A three-helix minibinder against a NUMOD4 domain-containing protein

The starting design was a 90-residue minibinder whose three helices lay against a NUMOD4 domain-containing protein from Bacteroidota. The target sequence may represent just one domain of that protein.

Target sequence: MPQIRIYPNEQFKEIEFDYSLKLRYAISNKGRLISFSENIEDCRLLKGSLSDGYPIFSFRIKKDGKSISKCLFLYKLVAQYFIPKQSEDQTYVLHLDHSRNNDDINNLRWATKAEMIEHRNNSPNIIQARKNLIEHNLKADGRKLTITKVMLIKKILARPEQKTRLKMIAKQFGVSEMQIRRIASGENWGHIKI

Starting binder sequence: GEEKEKESELIFEYLVRLYIQIIERIDRYVEEGKVDAFLVIRFEKALEDAEILTESFESYLSPDMKIFLKELYEEVKRRLEKFKEKAEEQ

Predicted structure:
Amino acid sequence: MPQIRIYPNEQFKEIEFDYSLKLRYAISNKGRLISFSENIEDCRLLKGSLSDGYPIFSFRIKKDGKSISKCLFLYKLVAQYFIPKQSEDQTYVLHLDHSRNNDDINNLRWATKAEMIEHRNNSPNIIQARKNLIEHNLKADGRKLTITKVMLIKKILARPEQKTRLKMIAKQFGVSEMQIRRIASGENWGHIKI
Amino acid sequence: GEEKEKESELIFEYLVRLYIQIIERIDRYVEEGKVDAFLVIRFEKALEDAEILTESFESYLSPDMKIFLKELYEEVKRRLEKFKEKAEEQ
Repeated sequence: MPQIRIYPNEQFKEIEFDYSLKLRYAISNKGRLISFSENIEDCRLLKGSLSDGYPIFSFRIKKDGKSISKCLFLYKLVAQYFIPKQSEDQTYVLHLDHSRNNDDINNLRWATKAEMIEHRNNSPNIIQARKNLIEHNLKADGRKLTITKVMLIKKILARPEQKTRLKMIAKQFGVSEMQIRRIASGENWGHIKI
Repeated sequence: GEEKEKESELIFEYLVRLYIQIIERIDRYVEEGKVDAFLVIRFEKALEDAEILTESFESYLSPDMKIFLKELYEEVKRRLEKFKEKAEEQ
């Protein structure tokens, strides 16, 4: 008898790995993850953690004598094991209800990039993000230069076949065109190389 | 017209900030020695989301803006690949 209650119409499929693991794992068409050793009937339900609201599977493998951590999204595993693709250009997985944690196969679909874009354009979060984008950018001033930003600016300026307007660079990094010119000439931040 | 040019520039500035924020976060975690597989998939998802959003705004972007955003995308990808390599060394 399984250690967990199986939902109606729930199926589990064992996850295939290219390498050896201490335990075996299976994913269900309802988005549940289990671990077991010899007998799937002695399985344990893994409640896992979330990455920005998305359920994840964390595990370790052995490669070349080293222990390496791996992490996968459950919704991608569910789609991989339970949902056939209609074409090879369907490389994205959608949540139909725009949730992040409803990984039931009835809520998941393989999609092309174009379909993902259209789906995202209809989400409540994107509608609000577009509104906030205009308001936020109007108030986004005074960001100071960091070593990271200076390195990015220098890389952009150093590209021999690419000319980006200094005005655009200055605006994006929150500085004046004169500051960009001084970075380019080495007058400012000359000690930062490439 | 003029309103469309202003909206285009605001959208571009926001998209640029998304990519720069990812780069700064990657660099900060590397500097702090806090590199793991959880952060790898988090940053991969963040880059994917930024790219999808960039493409959803494609009609607002000039050719020069698209080139600049592509350069930032490639810079994030390069840093993320190094980040992934470091995570595998753990």

All structures and binding effects described here were computed, and none was tested at the bench.

Helix 2 of the binder ran from the target's strands to its helices. At one end, binder Ala37, Phe38 and Ile41 sat on a patch that included target Ile56, Ser69, Cys71 and Phe73. Farther along, binder Ile52 was flanked by acidic residues paired with target Lys113 and Arg120. Helix 1 reached target Leu133, Leu138 and the region around Gln172, while helix 3 touched target Leu152, Lys155 and Arg159 and ended beside target Lys70. Each trial altered the best design so far, the incumbent.

Trial 1 combined p.Glu9Arg and p.Ile52Leu. Binder Glu9 had formed a salt bridge with target Lys171, and binder Ile52 had nestled among target Tyr92, Lys113, Met116, Ile117 and Arg120. Predicted affinity improved over the starting design, and both substitutions were carried forward. Leucine kept the same neighbors, while the arginine only grazed target Gln172. The pose shifted, and binder Leu10 and Phe12 lost packing contacts. Moving the side-chain branch outward may have improved the fit at position 52, but neither substitution was tested alone.

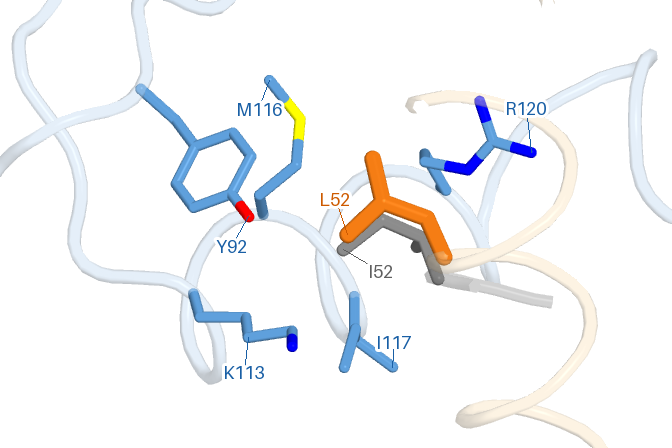
The p.Ile52Leu site with target Tyr92, Met116, Ile117 and Arg120, showing the old side chain in gray, the new one in orange and target residues in blue. In every panel, a dashed line is a polar contact in that particular model; only those that persist from model to model count as bonds in the text.

Trial 2 paired p.Tyr14Ser with p.Glu88Met. The tyrosine had rested on target Leu133, and the glutamate had touched target Ile68 and paired with target Lys70. For this variant, modeled affinity held about steady, and the incumbent stayed. Serine still met Leu133 and added a hydrogen bond to target Asn137, whereas methionine gave up the salt bridge. Gains and losses may have canceled.

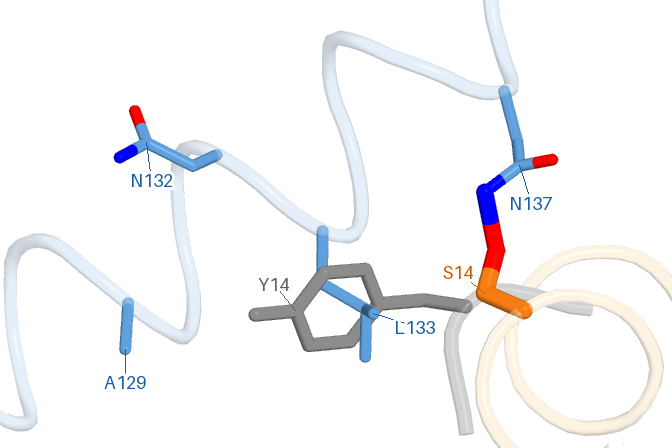
The p.Tyr14Ser site with target Ala129, Asn132, Leu133 and Asn137.

Trial 3 introduced p.Leu52Arg and p.Glu55Asp in helix 2. The leucine had occupied the site around target Tyr92 and Met116, while the glutamate had leaned on target Ile117 and paired with target Lys113. Together they greatly weakened predicted affinity and were dropped. The variant could not be placed reliably, so its contacts were unknown. Arginine plausibly forced a positive charge into a greasy site bordered by target Lys113 and Arg120, though aspartate's shorter reach could also have hurt.

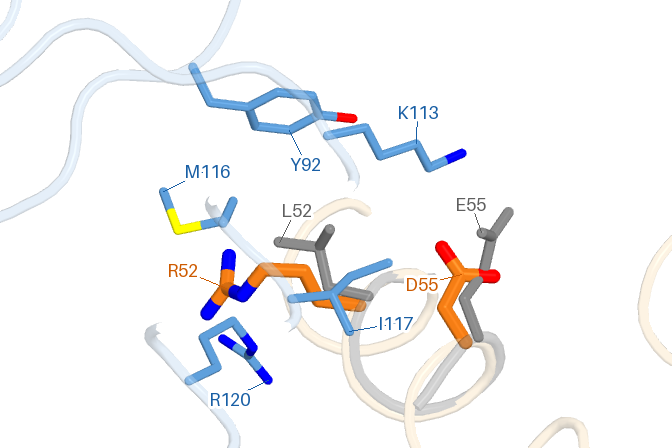
The p.Leu52Arg and p.Glu55Asp variant laid onto the earlier pose, with target Tyr92, Lys113, Met116, Ile117 and Arg120.

Trial 4 made p.Ile67Ser in helix 3, where isoleucine had only brushed target Arg159. The binder was predicted to perform like the incumbent, which remained. Serine found no consistent partner, suggesting that this position had little interaction to lose.

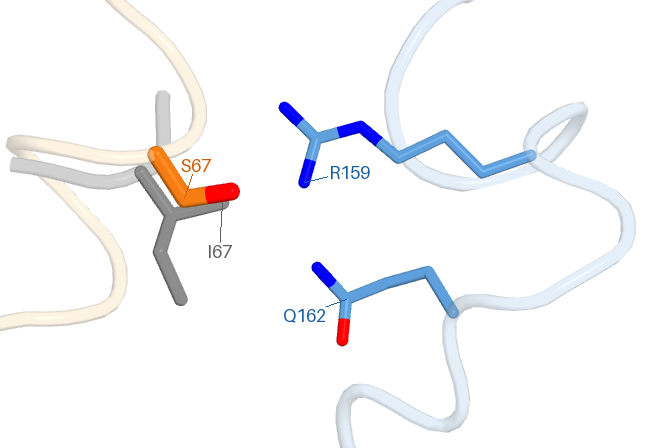
The p.Ile67Ser site with target Arg159 and Gln162.

Trial 5 tested p.Ala37Leu at the start of helix 2, where alanine had lain against target Ser69 and Lys70. For predicted binding, the substitution was severely detrimental, and it was discarded. Leucine kept both neighbors and reached target Cys71, and helix 1 gained contacts too, so the contacts alone did not explain the loss. Perhaps the larger side chain kept the helix from seating comfortably against the strand.

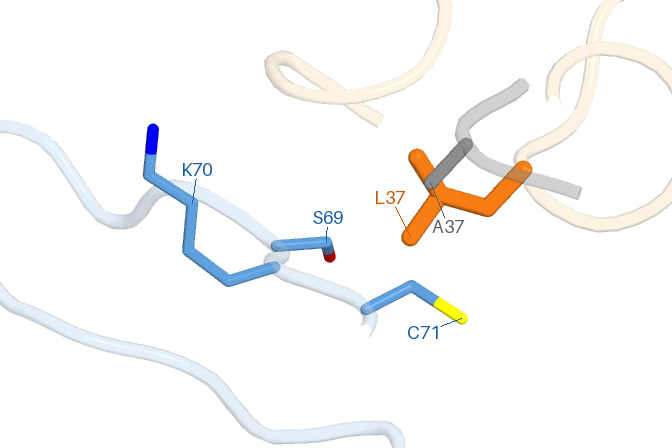
The p.Ala37Leu site with target Ser69, Lys70 and Cys71.

Trial 6 combined p.Leu53Ala and p.Asp64Ala, replacing residues that had skimmed target Ile126 and Met168, respectively. Computed affinity was essentially retained, and neither substitution was adopted. Both alanines made only glancing contacts, as expected of peripheral positions. Elsewhere, binder Glu13 gained a salt bridge to target Lys149 and binder Phe68 left target Leu152, with no evident net benefit.

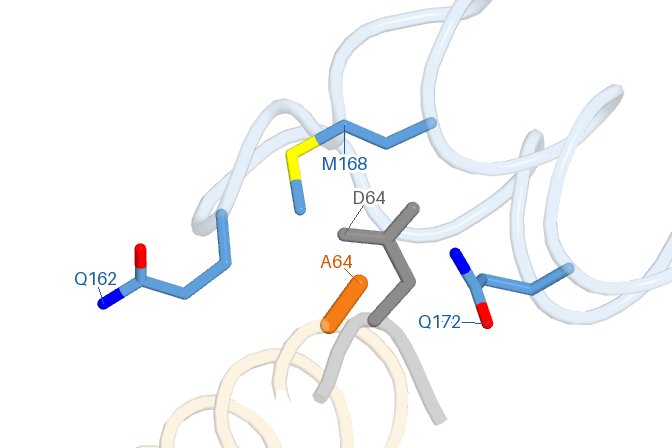
The p.Asp64Ala site with target Gln162, Met168 and Gln172.

Trial 7 brought in p.Asp36Thr and p.Phe57Glu. The aspartate, in a loop, had made no lasting target contact, and the phenylalanine by then only grazed target Arg130. For this variant, predicted affinity improved, and it became the incumbent. Glutamate formed a salt bridge with Arg130, threonine remained without a partner, and binder Glu55 lost its packing against target Ile117. The new charge pair was the likeliest explanation, although an effect of threonine on the loop could not be excluded.

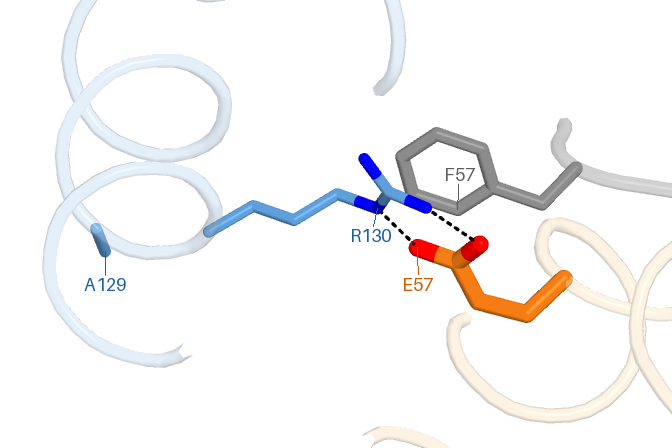
The p.Phe57Glu site with target Ala129 and Arg130.

Trial 8 joined p.Arg9Asn to p.Ala37Gly. In the incumbent, the arginine had no stable partner, and the alanine still lay on target Ser69 and Lys70. The pair left expected affinity about as it was and was not kept. Asparagine brushed target Gln172, and glycine made a backbone hydrogen bond to Ser69. Taken with the leucine result, this suggested that position 37 tolerated losing bulk much better than gaining it.

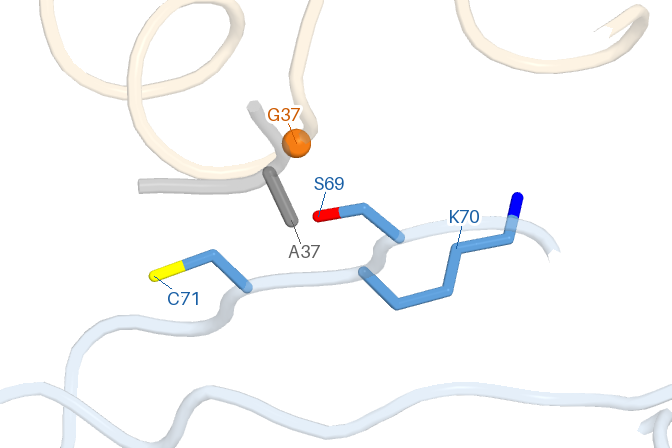
The p.Ala37Gly site with target Ser69, Lys70 and Cys71.

Trial 9 tested p.Glu13Gly with p.Glu88Asn. Binder Glu13 had lightly touched target Thr146, Ile147 and Thr148, and binder Glu88 had paired with target Lys70. In predicted binding, the variant roughly matched the incumbent, which stayed. The salt bridge disappeared, and in a shifted pose binder Phe12 met target Met168 and Gln172. As in trial 2, the bridge to Lys70 appeared dispensable, or at least replaceable.

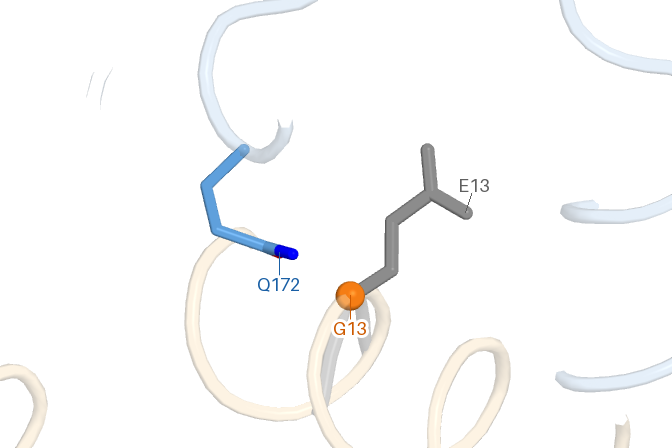
The p.Glu13Gly site with target Gln172, the old binder laid onto the new pose.

Trial 10 made p.Ile41Phe, where isoleucine had fitted against target Ile56, Cys71 and Phe73. As far as modeled binding went, this was highly detrimental, and it was rejected. No trustworthy pose emerged. Since both side chains are hydrophobic, shape was the probable trouble, with a rigid ring too broad for this patch of strands.

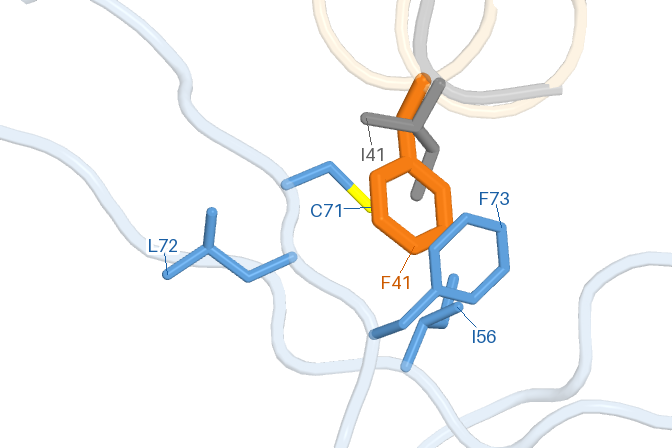
The p.Ile41Phe variant laid onto the earlier pose, with target Ile56, Cys71, Leu72 and Phe73.

Trial 11 introduced p.Glu13Met, replacing the glutamate that skimmed target Thr146 through Thr148. Predicted affinity stayed near the incumbent's, and the substitution was set aside. The binder moved, with methionine settling against target Lys149 and Phe173. Neither this added packing nor the earlier glycine variant made much difference, so position 13 probably contributed little.

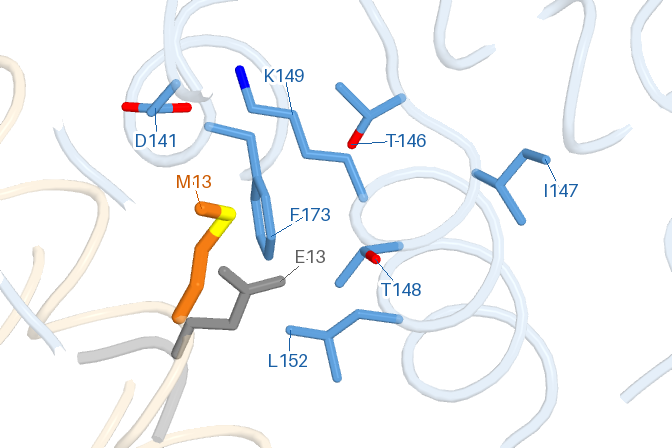
The p.Glu13Met site with target Thr146, Ile147, Thr148, Lys149 and Phe173.

Trial 12 combined p.Lys6Tyr and p.Ile41Trp. The lysine had just reached target Leu138, while the isoleucine sat on target Ile56, Cys71 and Phe73. For this variant, computed affinity declined steeply, and the incumbent stood. Its placement was too uncertain to assign contacts. Crowding by tryptophan would agree with the phenylalanine result, although the tyrosine's share could not be separated.

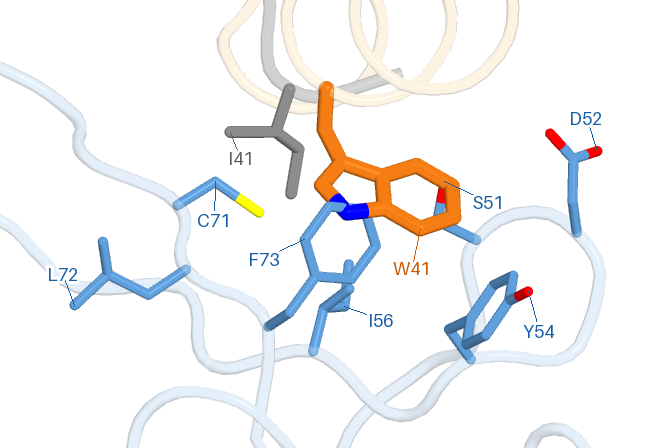
The variant carrying p.Ile41Trp laid onto the earlier pose, with target Tyr54, Ile56, Cys71 and Phe73.

Trial 13 made p.Glu51Phe, at a glutamate that had formed a salt bridge with target Lys113. This left predicted affinity largely unchanged and was not adopted. The ring lay against the same lysine, the pose shifted, and binder Glu55 lost its packing there. Contact with the lysine's hydrocarbon stem may have made up for the missing charge pair.

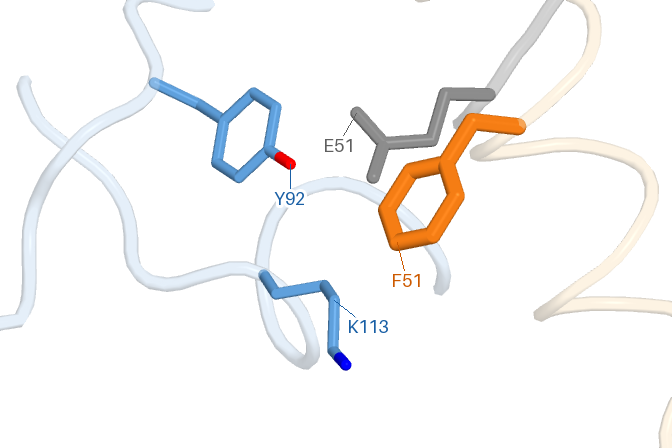
The p.Glu51Phe site with target Tyr92 and Lys113.

Trial 14 paired p.Leu10Phe with p.Phe68Tyr. Binder Leu10 had rested on target Asn137, and binder Phe68 on target Met151 and Ile192. The variant was expected to bind much like the incumbent, which was retained. The new phenylalanine still met only Asn137, while tyrosine traded packing for a hydrogen bond to the backbone of target Lys193, possibly an even exchange.

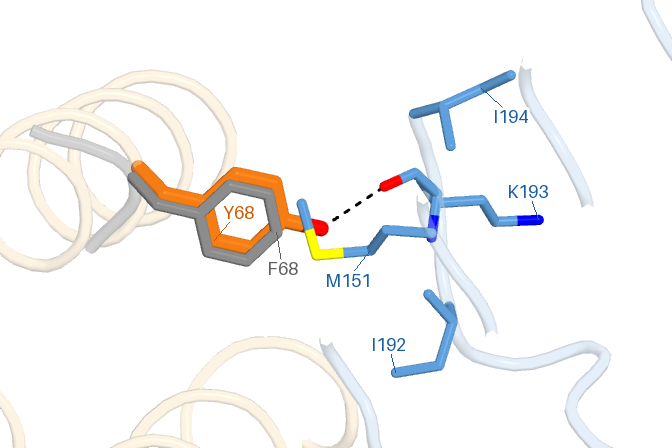
The p.Phe68Tyr site with target Met151, Ile192, Lys193 and Ile194.

Trial 15 tested p.Glu71Ser in helix 3, where glutamate had made marginal contact with target Lys193. For predicted binding, the substitution was about neutral, and it was not carried forward. Serine merely grazed target Arg159, so one weak contact had apparently replaced another.

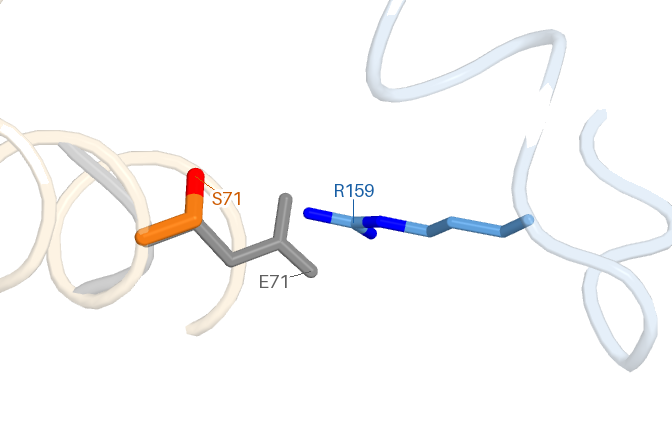
The p.Glu71Ser site with target Arg159, the old binder laid onto the new pose.

Trial 16 combined p.Asp64Asn and p.Glu71Lys. The aspartate had lacked a regular partner, and the glutamate had brushed target Lys193. Modeled affinity was roughly retained, and the incumbent again stayed. The pose shifted, but neither new side chain engaged the target consistently, which probably explained why removing one charge and reversing another mattered so little.

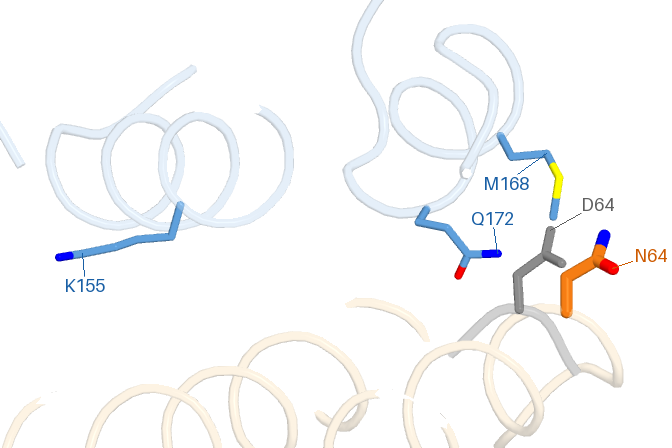
The p.Asp64Asn site with target Lys155, Met168 and Gln172.

Trial 17 made p.Leu10Ile in helix 1, where leucine had leaned on target Asn137. The binder outperformed the incumbent in predicted affinity and replaced it. Isoleucine contacted target Leu133, Ile134 and Leu138 as well as Asn137, and binder Ile11 also reached Ile134, although binder Glu7 lost a salt bridge to target Arg130. Branching close to the backbone seemed to suit this hydrophobic helix face better than either leucine or phenylalanine had.

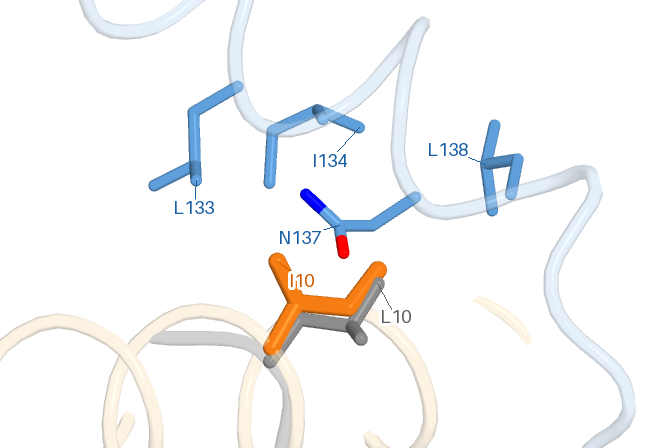
The p.Leu10Ile site with target Leu133, Ile134, Asn137 and Leu138.

That variant was the best design overall, carrying p.Glu9Arg, p.Leu10Ile, p.Asp36Thr, p.Ile52Leu and p.Phe57Glu. It was predicted to bind far better than the start, and its interface was modeled with confidence.

Final binder sequence: GEEKEKESRIIFEYLVRLYIQIIERIDRYVEEGKVTAFLVIRFEKALEDAELLTESEESYLSPDMKIFLKELYEEVKRRLEKFKEKAEEQ

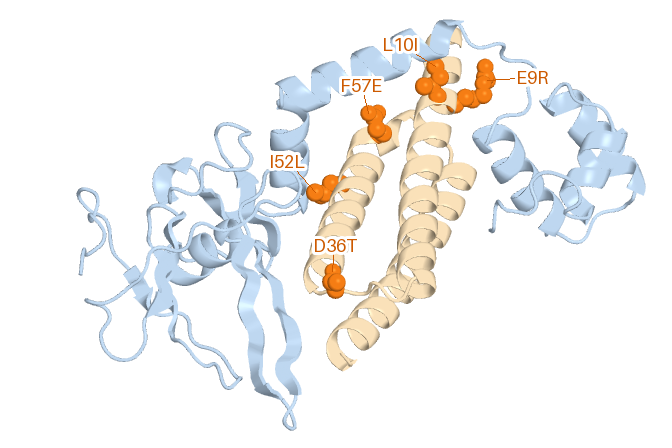
The whole final complex, with the target in pale blue, the binder in pale orange and side chains that differ from the start as orange spheres.

Taken together, the predictions favored an interface carried by helix 2 and the early part of helix 1. On helix 2, they favored a small residue at 37 against the target strand, isoleucine at 41 against target Ile56 and Phe73, and an aliphatic residue such as leucine at 52 beside target Tyr92 and Met116. Acidic side chains at binder positions 49, 55 and 57 complemented target Arg120, Lys113 and Arg130, respectively, while position 51 accepted glutamate or phenylalanine. On helix 1, the preference was for isoleucine at 10, facing target Leu133, Ile134 and Leu138. The changes tried at binder position 13 and along helix 3 offered little. The things to avoid, by these predictions, were bulk at 37, aromatic rings at 41 and, with less certainty, a positive charge at 52.